A helical minibinder against a HicA family toxin

The surface covered by this binder centred on a helix of the target, a type II toxin-antitoxin system HicA family toxin from Bacteroidota. On one side of that helix lay strands bearing both hydrophobic and charged side chains, and on the other lay a loop near the amino terminus. The binder, an 80-residue miniprotein, rested its first two helices across this face.

Target sequence: MRTISVFEDMEPTYAELSDALIKLGFEDKNTAESFRFYNKKHDLMILLPSKKLHQRLDAGRFGAISSQIEHFGIIRHIDDLGKMIKLRRLATETTLS

Starting binder sequence: SKLRYVRQQRDFMSALIRRYGDDAANLDLVEVYLAHVFEDLDEYVRENPELRRLVARMREYFAGRLRRARRRLRRRRRRR

Backbone model:
């Protein structure tokens, strides 16, 4: 039974995570002192510890976020967030000139 | 409000243990996830002493729940 993130090696950048959260309906609520995303429909806030967009978050934190978003019904399967990010990476690669 | 967010996170953490608590490997991951949730909570309530005390009590409560869940799993293995 797969019950927690299958993307244990998945370490997205904060930019990649931000893009995926926005596509899921989260609003960017960043302040000078915190990196926040808020989903009004589900009344869910995601707090992040870093504002360095190029920096990667560790797989454990990504799994916790994926699990939280799945728990609130924003995604249907815990793997969905990671799949979104992988698809975005592929699309970015195919648009190189 | 900040209290609503803290309660929401408490309920989420409780649900994680209920959903995944019957397997030792899942409990290891749940413990990692809870650590991240508490890190975020500590920062979120940093300037509110009452909420900081609430988060501290929650931390003790969930540490206890994890210990009890692991003890139940150890007993199951010995009985087999």
């Amino acid at each position: 039974m797969r019950t927690i993130s299958v993307f244990e090696d998945m370490e997205p950048t904060y930019a990649e995570l931000s893009d995926a959260l926005i596509k899921l309906g989260f609003e960017d609520k960043n302040t000078a002192e915190s990196f926040r995303f808020y989903n009004k429909k589900h009344d869910l806030m995601i707090l992040l510890p870093s504002k360095k967009l190029h920096q990667r978050l560790d797989a454990g934190r990504f799994g916790a976020i994926s699990s939280q978003i799945e728990h609130f019904g924003i995604i249907r399967h815990i793997d969905d967030l990671g799949k979104m990010i992988k698809l975005r990476r592929l699309a970015t690669e195919t648009t190189l000139s | 409000s900040k209290l609503r967010y803290v309660r929401q996170q408490r309920d989420f953490m409780s649900a994680l243990i209920r959903r995944y608590g019957d397997d030792a490997a899942n409990l290891d991951l749940v413990e990692v996830y809870l650590a991240h949730v508490f890190e975020d909570l500590d920062e979120y309530v940093r300037e509110n002493p009452e909420l900081r005390r609430l988060v501290a009590r929650m931390r003790e409560y969930f540490a206890g729940r994890l210990r009890r869940a692991r003890r139940r799993l150890r007993r199951r293995r010995r009985r087999r």

All structures and binding outcomes here came from prediction, and none was measured. Each mutant was built on the running best, initially the starting binder, and compared with it. Substitutions always refer to the binder.

In the computational screen, Arg19→Gln with Val32→Lys was predicted to weaken binding greatly. Arg19, on the binder's first helix, had formed a salt bridge with target Glu70, while Val32, on the second, only grazed target Gly60. The mutant could not be placed reliably on the target. Removing the charge pair or introducing a long cation near Gly60 might have been responsible, and the pair was discarded.

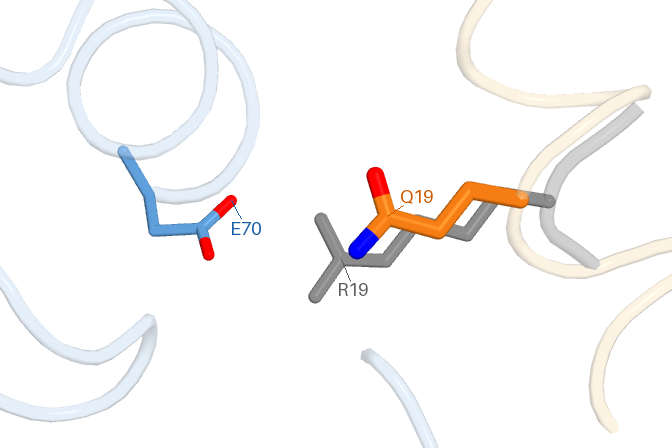
Arg19→Gln near target Glu70, with the old side chain in gray, the new one in orange and target residues in blue. Only one of the repeated predictions is pictured each time, with dashes for its possible hydrogen bonds; the text follows the consensus of the predictions, so the two can differ.

The His36→Asp mutant behaved as a severely compromised binder in the model. On the second helix, His36 had lain against target Gly60 and Arg61 and hydrogen-bonded to the Arg61 backbone. No dependable complex emerged with aspartate, which probably covered too little of this surface and brought a negative charge close to target Asp58.

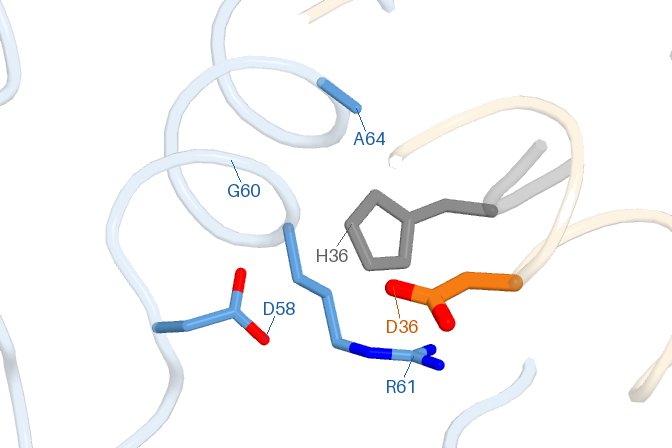
His36→Asp with target Asp58, Gly60, Arg61 and Ala64.

Phe12→Ile was likely a major setback. From the first helix, Phe12 had rested on Ser67, Gln68 and His71 of the target helix. Isoleucine left the binding mode uncertain. It kept the hydrophobic character, but its short, branched side chain presumably could not replace a broad, flat ring.

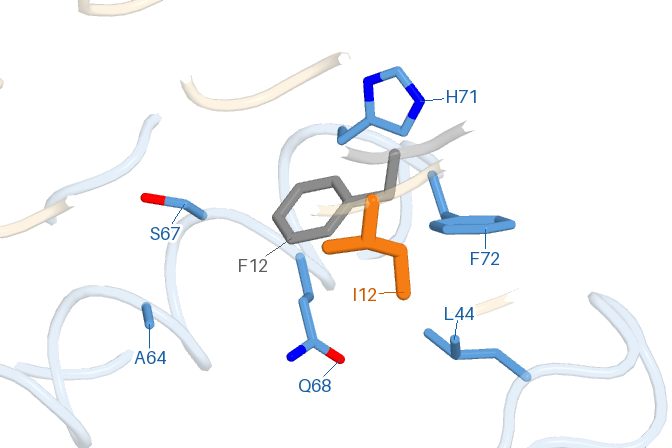
Phe12→Ile with target Ser67, Gln68, His71 and their neighbours.

For this binder, Gln8→Asn was expected to hinder binding. Gln8, on the first helix, had touched target Phe72 and hydrogen-bonded to the backbone of target Asp43. Asparagine kept the first contact but lost the bond, apparently because its amide fell one methylene short. Binder Tyr44 also lost contact with target Met45. Glutamine was retained.

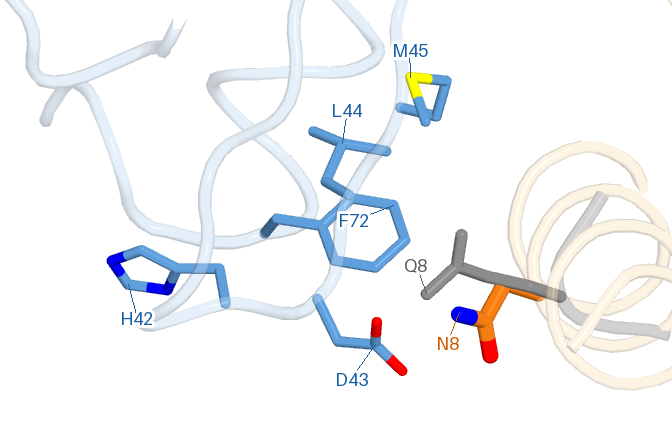
Gln8→Asn with target His42, Asp43 and Phe72.

Leu73→Phe was predicted to leave binding essentially unchanged. The position lay on the third helix, where neither side chain made lasting contact with the target. Elsewhere, binder Asn26 gained a hydrogen bond to the backbone of target Ile4, and binder Val32 settled against target Gly60. These shifts brought no evident benefit, and the substitution was not kept.

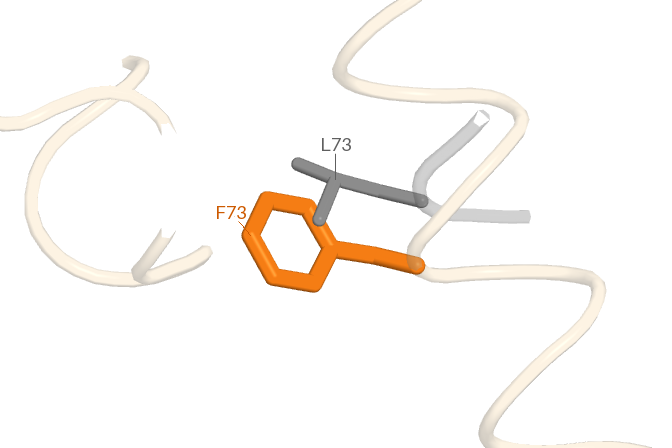
Leu73→Phe, with no target residue near enough to be drawn.

The Tyr5→Glu mutant behaved as a much poorer binder in the calculations. Tyr5, early in the first helix, had covered Met45 and Leu47 on a target strand. With glutamate, no convincing complex was found. Burying a carboxylate against nonpolar side chains is costly, which probably compounded the loss of the ring.

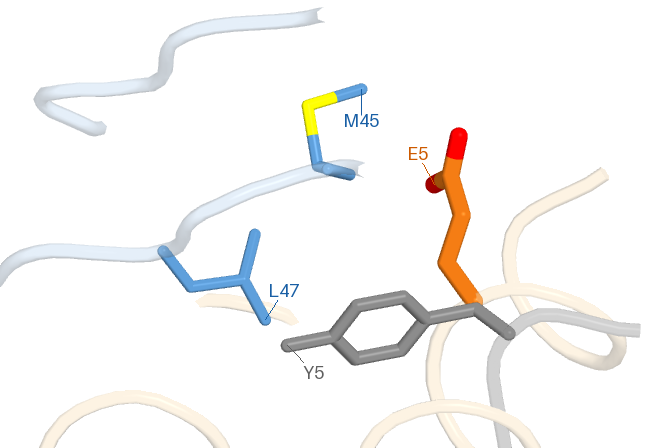
Tyr5→Glu with target Met45 and Leu47.

Tyr44→Ile was likely an improvement. Tyr44, on the second helix, had touched target Met45 and Leu47, whereas isoleucine touched only Leu47. Meanwhile binder Glu43 and Glu47 formed salt bridges with target Arg36, although binder Lys2 also came near that like charge. The smaller side chain may have let this end of the helix settle closer to the strands. The mutant became the running best.

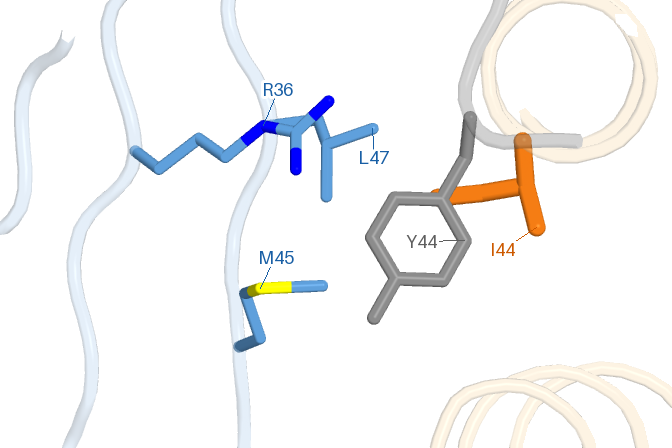
Tyr44→Ile with target Arg36, Met45 and Leu47.

Gln9→His was expected to hinder binding severely. Gln9, on the first helix, had hydrogen-bonded to target Gln68, and the histidine mutant had no well-defined placement. An imidazole can also make hydrogen bonds, but the bulkier, more rigid ring probably could not reproduce the geometry of the flexible amide.

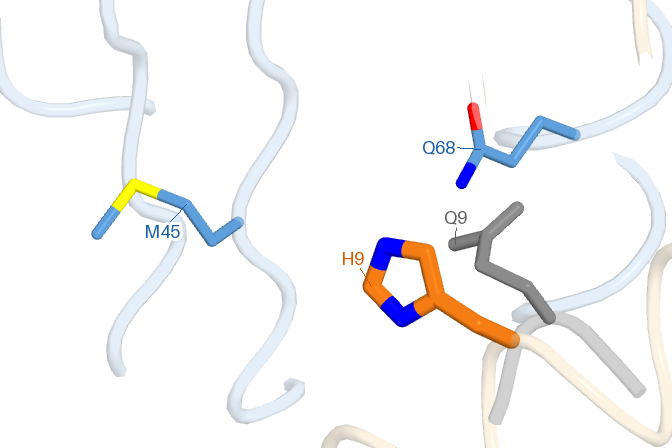
Gln9→His with target Met45 and Gln68.

In the screen, Phe12→Val with Tyr33→Gln was predicted to weaken binding sharply. Both rings had lain along the target helix, Phe12 over Ser67, Gln68 and His71, and Tyr33, from the binder's second helix, over Gly63, Ala64 and Ser67. Without them the complex could not be modelled reliably. The earlier isoleucine mutant suggested that losing Phe12 might have sufficed, so the cost of Tyr33→Gln remained unknown.

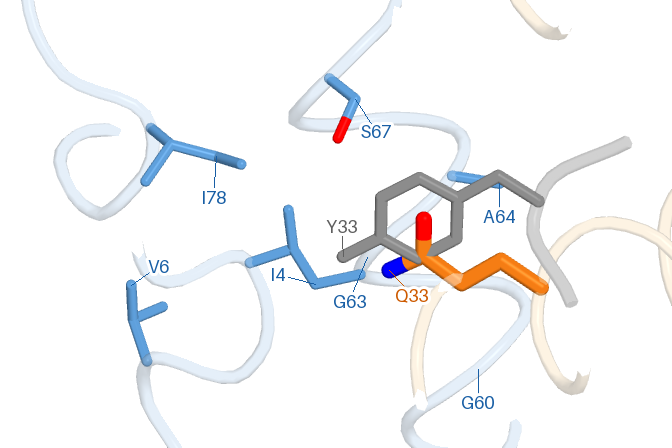
Tyr33→Gln with target Gly63, Ala64, Ser67 and surrounding residues.

The Phe12→Asp mutant behaved as a badly compromised binder in the model. No trustworthy arrangement replaced the ring's contacts with target Ser67, Gln68 and His71. Although these neighbours were polar, they seemed to serve as a surface for the ring to lie on, which a small, charged group could not cover.

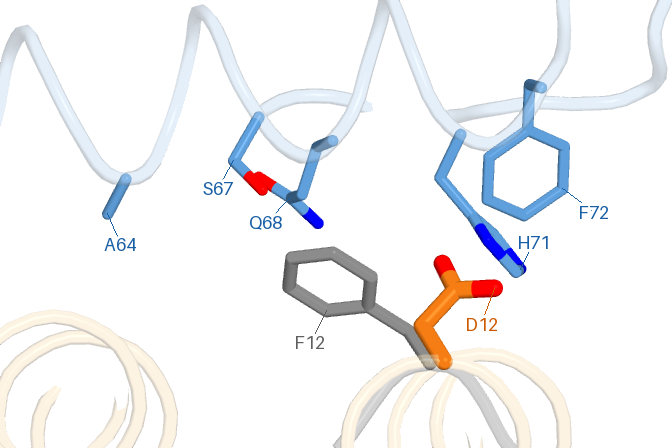
Phe12→Asp, laid onto the earlier design's pose, with target Ser67, Gln68, His71 and Phe72.

Asp23→Trp with Leu29→Lys was likely a wash. In the binder loop, Asp23 had only brushed target Arg2, while tryptophan lay against target Arg2 and Ile4. On the second helix, Lys29 traded leucine's contact with Ile4 for contact with target Phe7 and a salt bridge to target Asp9. Binder Val32 also met target Gly60, but the salt bridges to target Arg36 vanished, along with its closeness to binder Lys2. Gains and losses may have cancelled, and the running best stood.

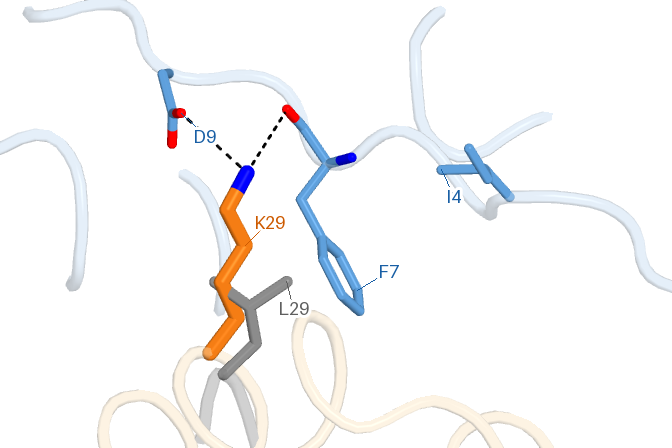
Leu29→Lys with target Ile4, Phe7 and Asp9.

For this binder, Arg19→Leu was expected to hinder binding greatly. Leucine could not maintain the salt bridge to target Glu70, and the binder's position became uncertain. Since Arg19 was changed alone here, the result suggested that the charge pair mattered, and that its loss could also have explained the earlier mutant carrying glutamine.

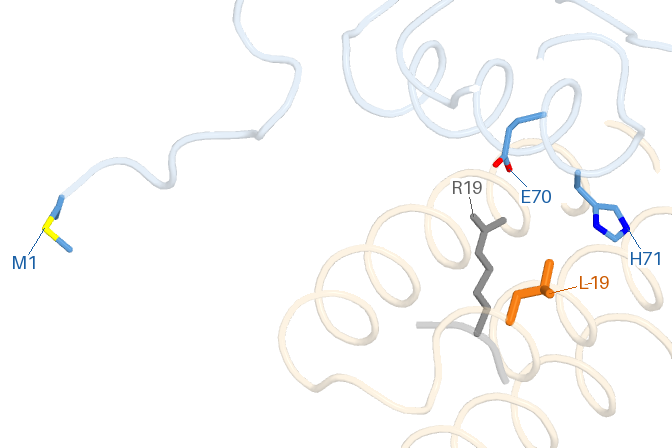
Arg19→Leu with target Met1, Glu70 and His71.

Val32→Ile with Pro49→Glu was predicted to leave binding about the same. Isoleucine skimmed target Gly60 much as valine had, and position 49, on the third helix, had no persistent target contact in either form. Binder Glu43 and Lys2 drew away from target Arg36, and binder Asn26 lost a hydrogen bond to the backbone of target Arg2, without evident cost. Neither substitution was carried forward.

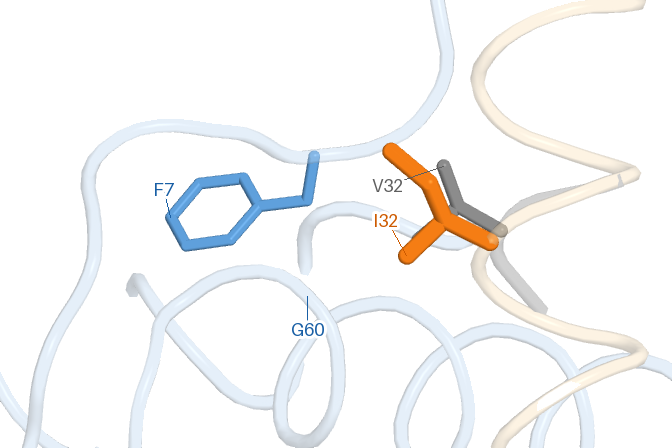
Val32→Ile with target Phe7 and Gly60.

The Tyr33→Lys mutant behaved as a far weaker binder in the calculations. Tyrosine had covered target Gly63, Ala64 and Ser67. Lysine gave up Ala64, but reached target Phe7 and hydrogen-bonded to Ser67 and the Gly63 backbone. Elsewhere, binder His36 lost its bond to the target Arg61 backbone, and binder Asp40 its contact with target Leu47. Small residues leave a flat patch on a helix, and the new hydrogen bonds apparently could not compensate for a ring that fitted it.

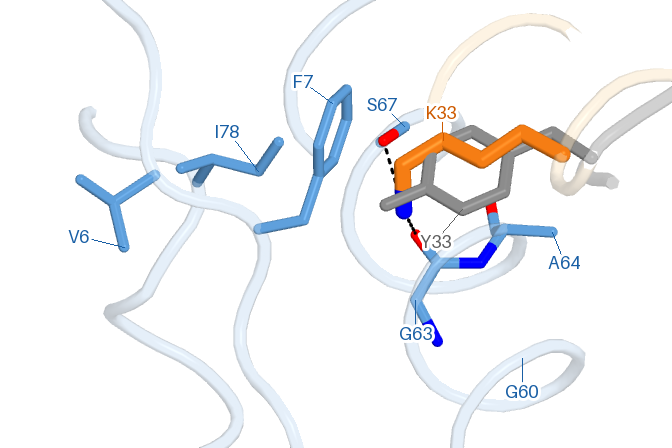
Tyr33→Lys with target Phe7, Gly63, Ala64 and Ser67.

His36→Tyr was likely a gain for binding. Tyrosine preserved the contacts with target Gly60 and Arg61, and exchanged histidine's bond to the Arg61 backbone for a hydrogen bond to target Asp58. Taken with the aspartate mutant, this suggested that the site suited a ring able to donate a hydrogen bond. This mutant, which retained Ile44, became the running best.

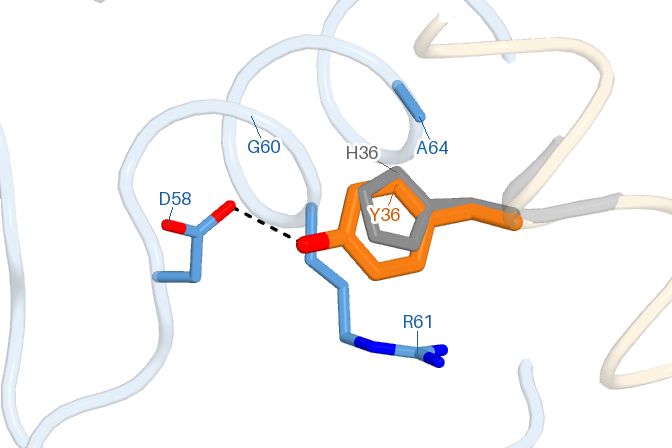
His36→Tyr with target Asp58, Gly60, Arg61 and Ala64.

Phe12→Leu was expected to hinder binding heavily. The contacts with target Ser67, Gln68 and His71 again gave way to an unresolved complex. Leucine is hydrophobic, favours helices and lacks isoleucine's β-branch, so the shared deficiency was most plausibly the absence of the aromatic ring's reach and flat face.

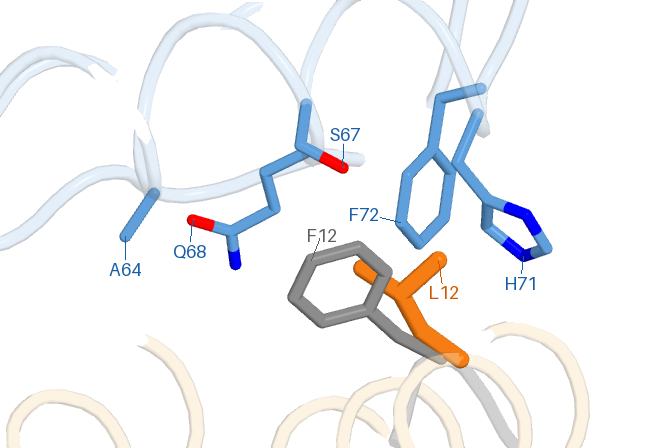
Phe12→Leu, laid onto the earlier design's pose, with target Ser67, Gln68, His71 and Phe72.

In the screen, Gln9→Asn with Glu47→Phe was predicted to weaken binding substantially. Asn9 still hydrogen-bonded to target Gln68, but Phe47, on the second helix, found no stable partner in place of the salt bridge to target Arg36. Binder Glu43 and Lys2 also left Arg36, and binder Tyr5 lost target Leu47. Because the Arg36 bridges had disappeared harmlessly before, their loss did not fully explain the result, and neither substitution could be blamed alone.

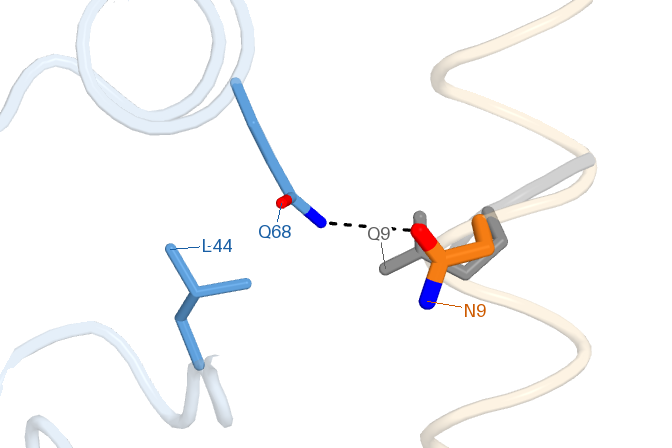
Gln9→Asn with target Leu44 and Gln68.

The mutant combining Gln8→Arg and Leu29→Lys behaved as an improved binder in the model. Arg8 kept glutamine's contacts with target Phe72 and the Asp43 backbone, and added a hydrogen bond to the backbone of target His42. Binder Phe12 now reached Phe72 as well. Lys29 merely grazed target Phe7 and Asp9, where leucine had lain against target Ile4 and Phe7. Arginine's reach offered a plausible explanation, though its effect was not isolated. Both substitutions entered the running best.

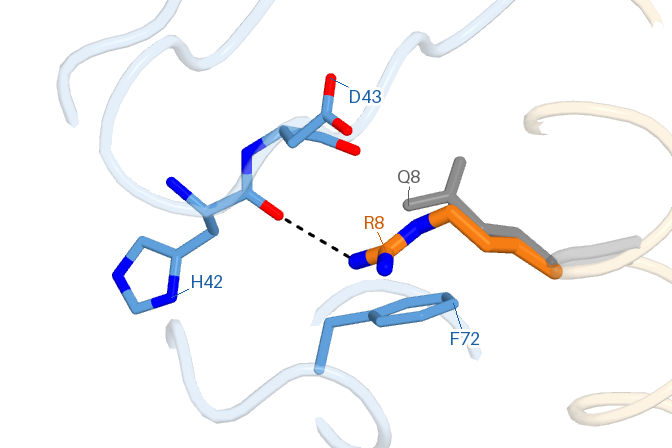
Gln8→Arg with target His42, Asp43 and Phe72.

Lys2→Asp with Lys29→Ala was likely a setback. At the start of the first helix, Asp2 replaced a like-charge approach to target Arg36 with a salt bridge. Ala29 touched target Ile4 instead of skimming Phe7 and Asp9, and binder Arg8 gained contact with target Asp43. However, binder Glu43 lost its bridge to Arg36, and binder Tyr5 lost target Leu47. The new charge pair may simply have displaced an existing one, but the two effects could not be separated, and both lysines stayed.

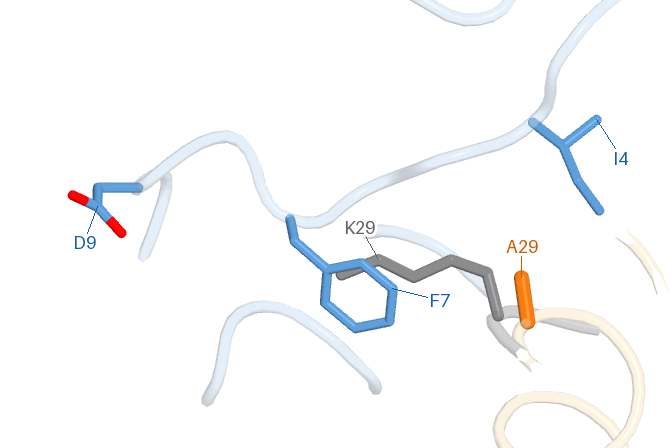
Lys29→Ala with target Ile4, Phe7 and Asp9.

The best design overall carried Gln8→Arg, Leu29→Lys, His36→Tyr and Tyr44→Ile. It was predicted to bind far better than the starting binder, and its interface was modelled with confidence.

Final binder sequence: SKLRYVRRQRDFMSALIRRYGDDAANLDKVEVYLAYVFEDLDEIVRENPELRRLVARMREYFAGRLRRARRRLRRRRRRR

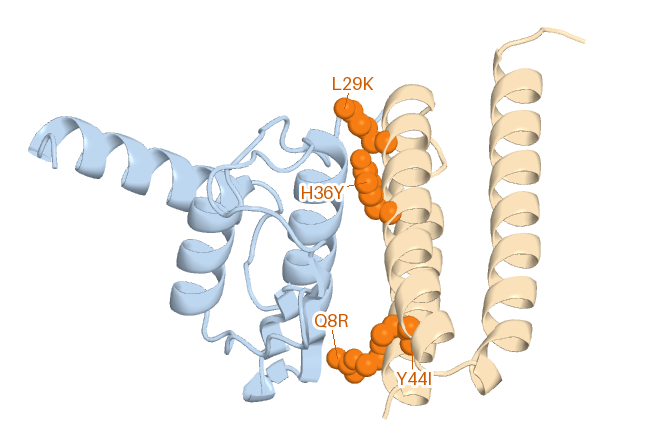
The final complex, with the target in pale blue, the binder in pale orange and side chains that differ from the start as orange spheres.

The predictions favoured a binder that laid aromatic rings across this target: Phe12 over target Ser67, Gln68, His71 and Phe72, Tyr33 over target Gly63, Ala64 and Ser67, Tyr36 over target Gly60 and Arg61 with a bond to Asp58, and Tyr5 over target Met45 and Leu47. At position 44, the smaller isoleucine was preferred against target Leu47. Among polar groups, they favoured Arg19 opposite target Glu70, Gln9 opposite target Gln68, and a long hydrogen-bond donor at position 8 to reach the target backbone at His42 and Asp43. Binder Arg4 paired with target Asp43, and binder Glu39 and Asp40 with target Arg61, though none of these was varied. Binder Glu43 and Glu47 faced target Arg36, with less certain importance.

The predictions argued against putting charged groups in place of the rings at positions 5, 12, 33 and 36, against aliphatic substitutes for Phe12, and against shortening position 8, placing histidine at position 9 or removing the charge at position 19. Changes tried on the third helix or in the loop offered no computed advantage, and an added salt bridge or hydrogen bond did not by itself mean stronger predicted binding.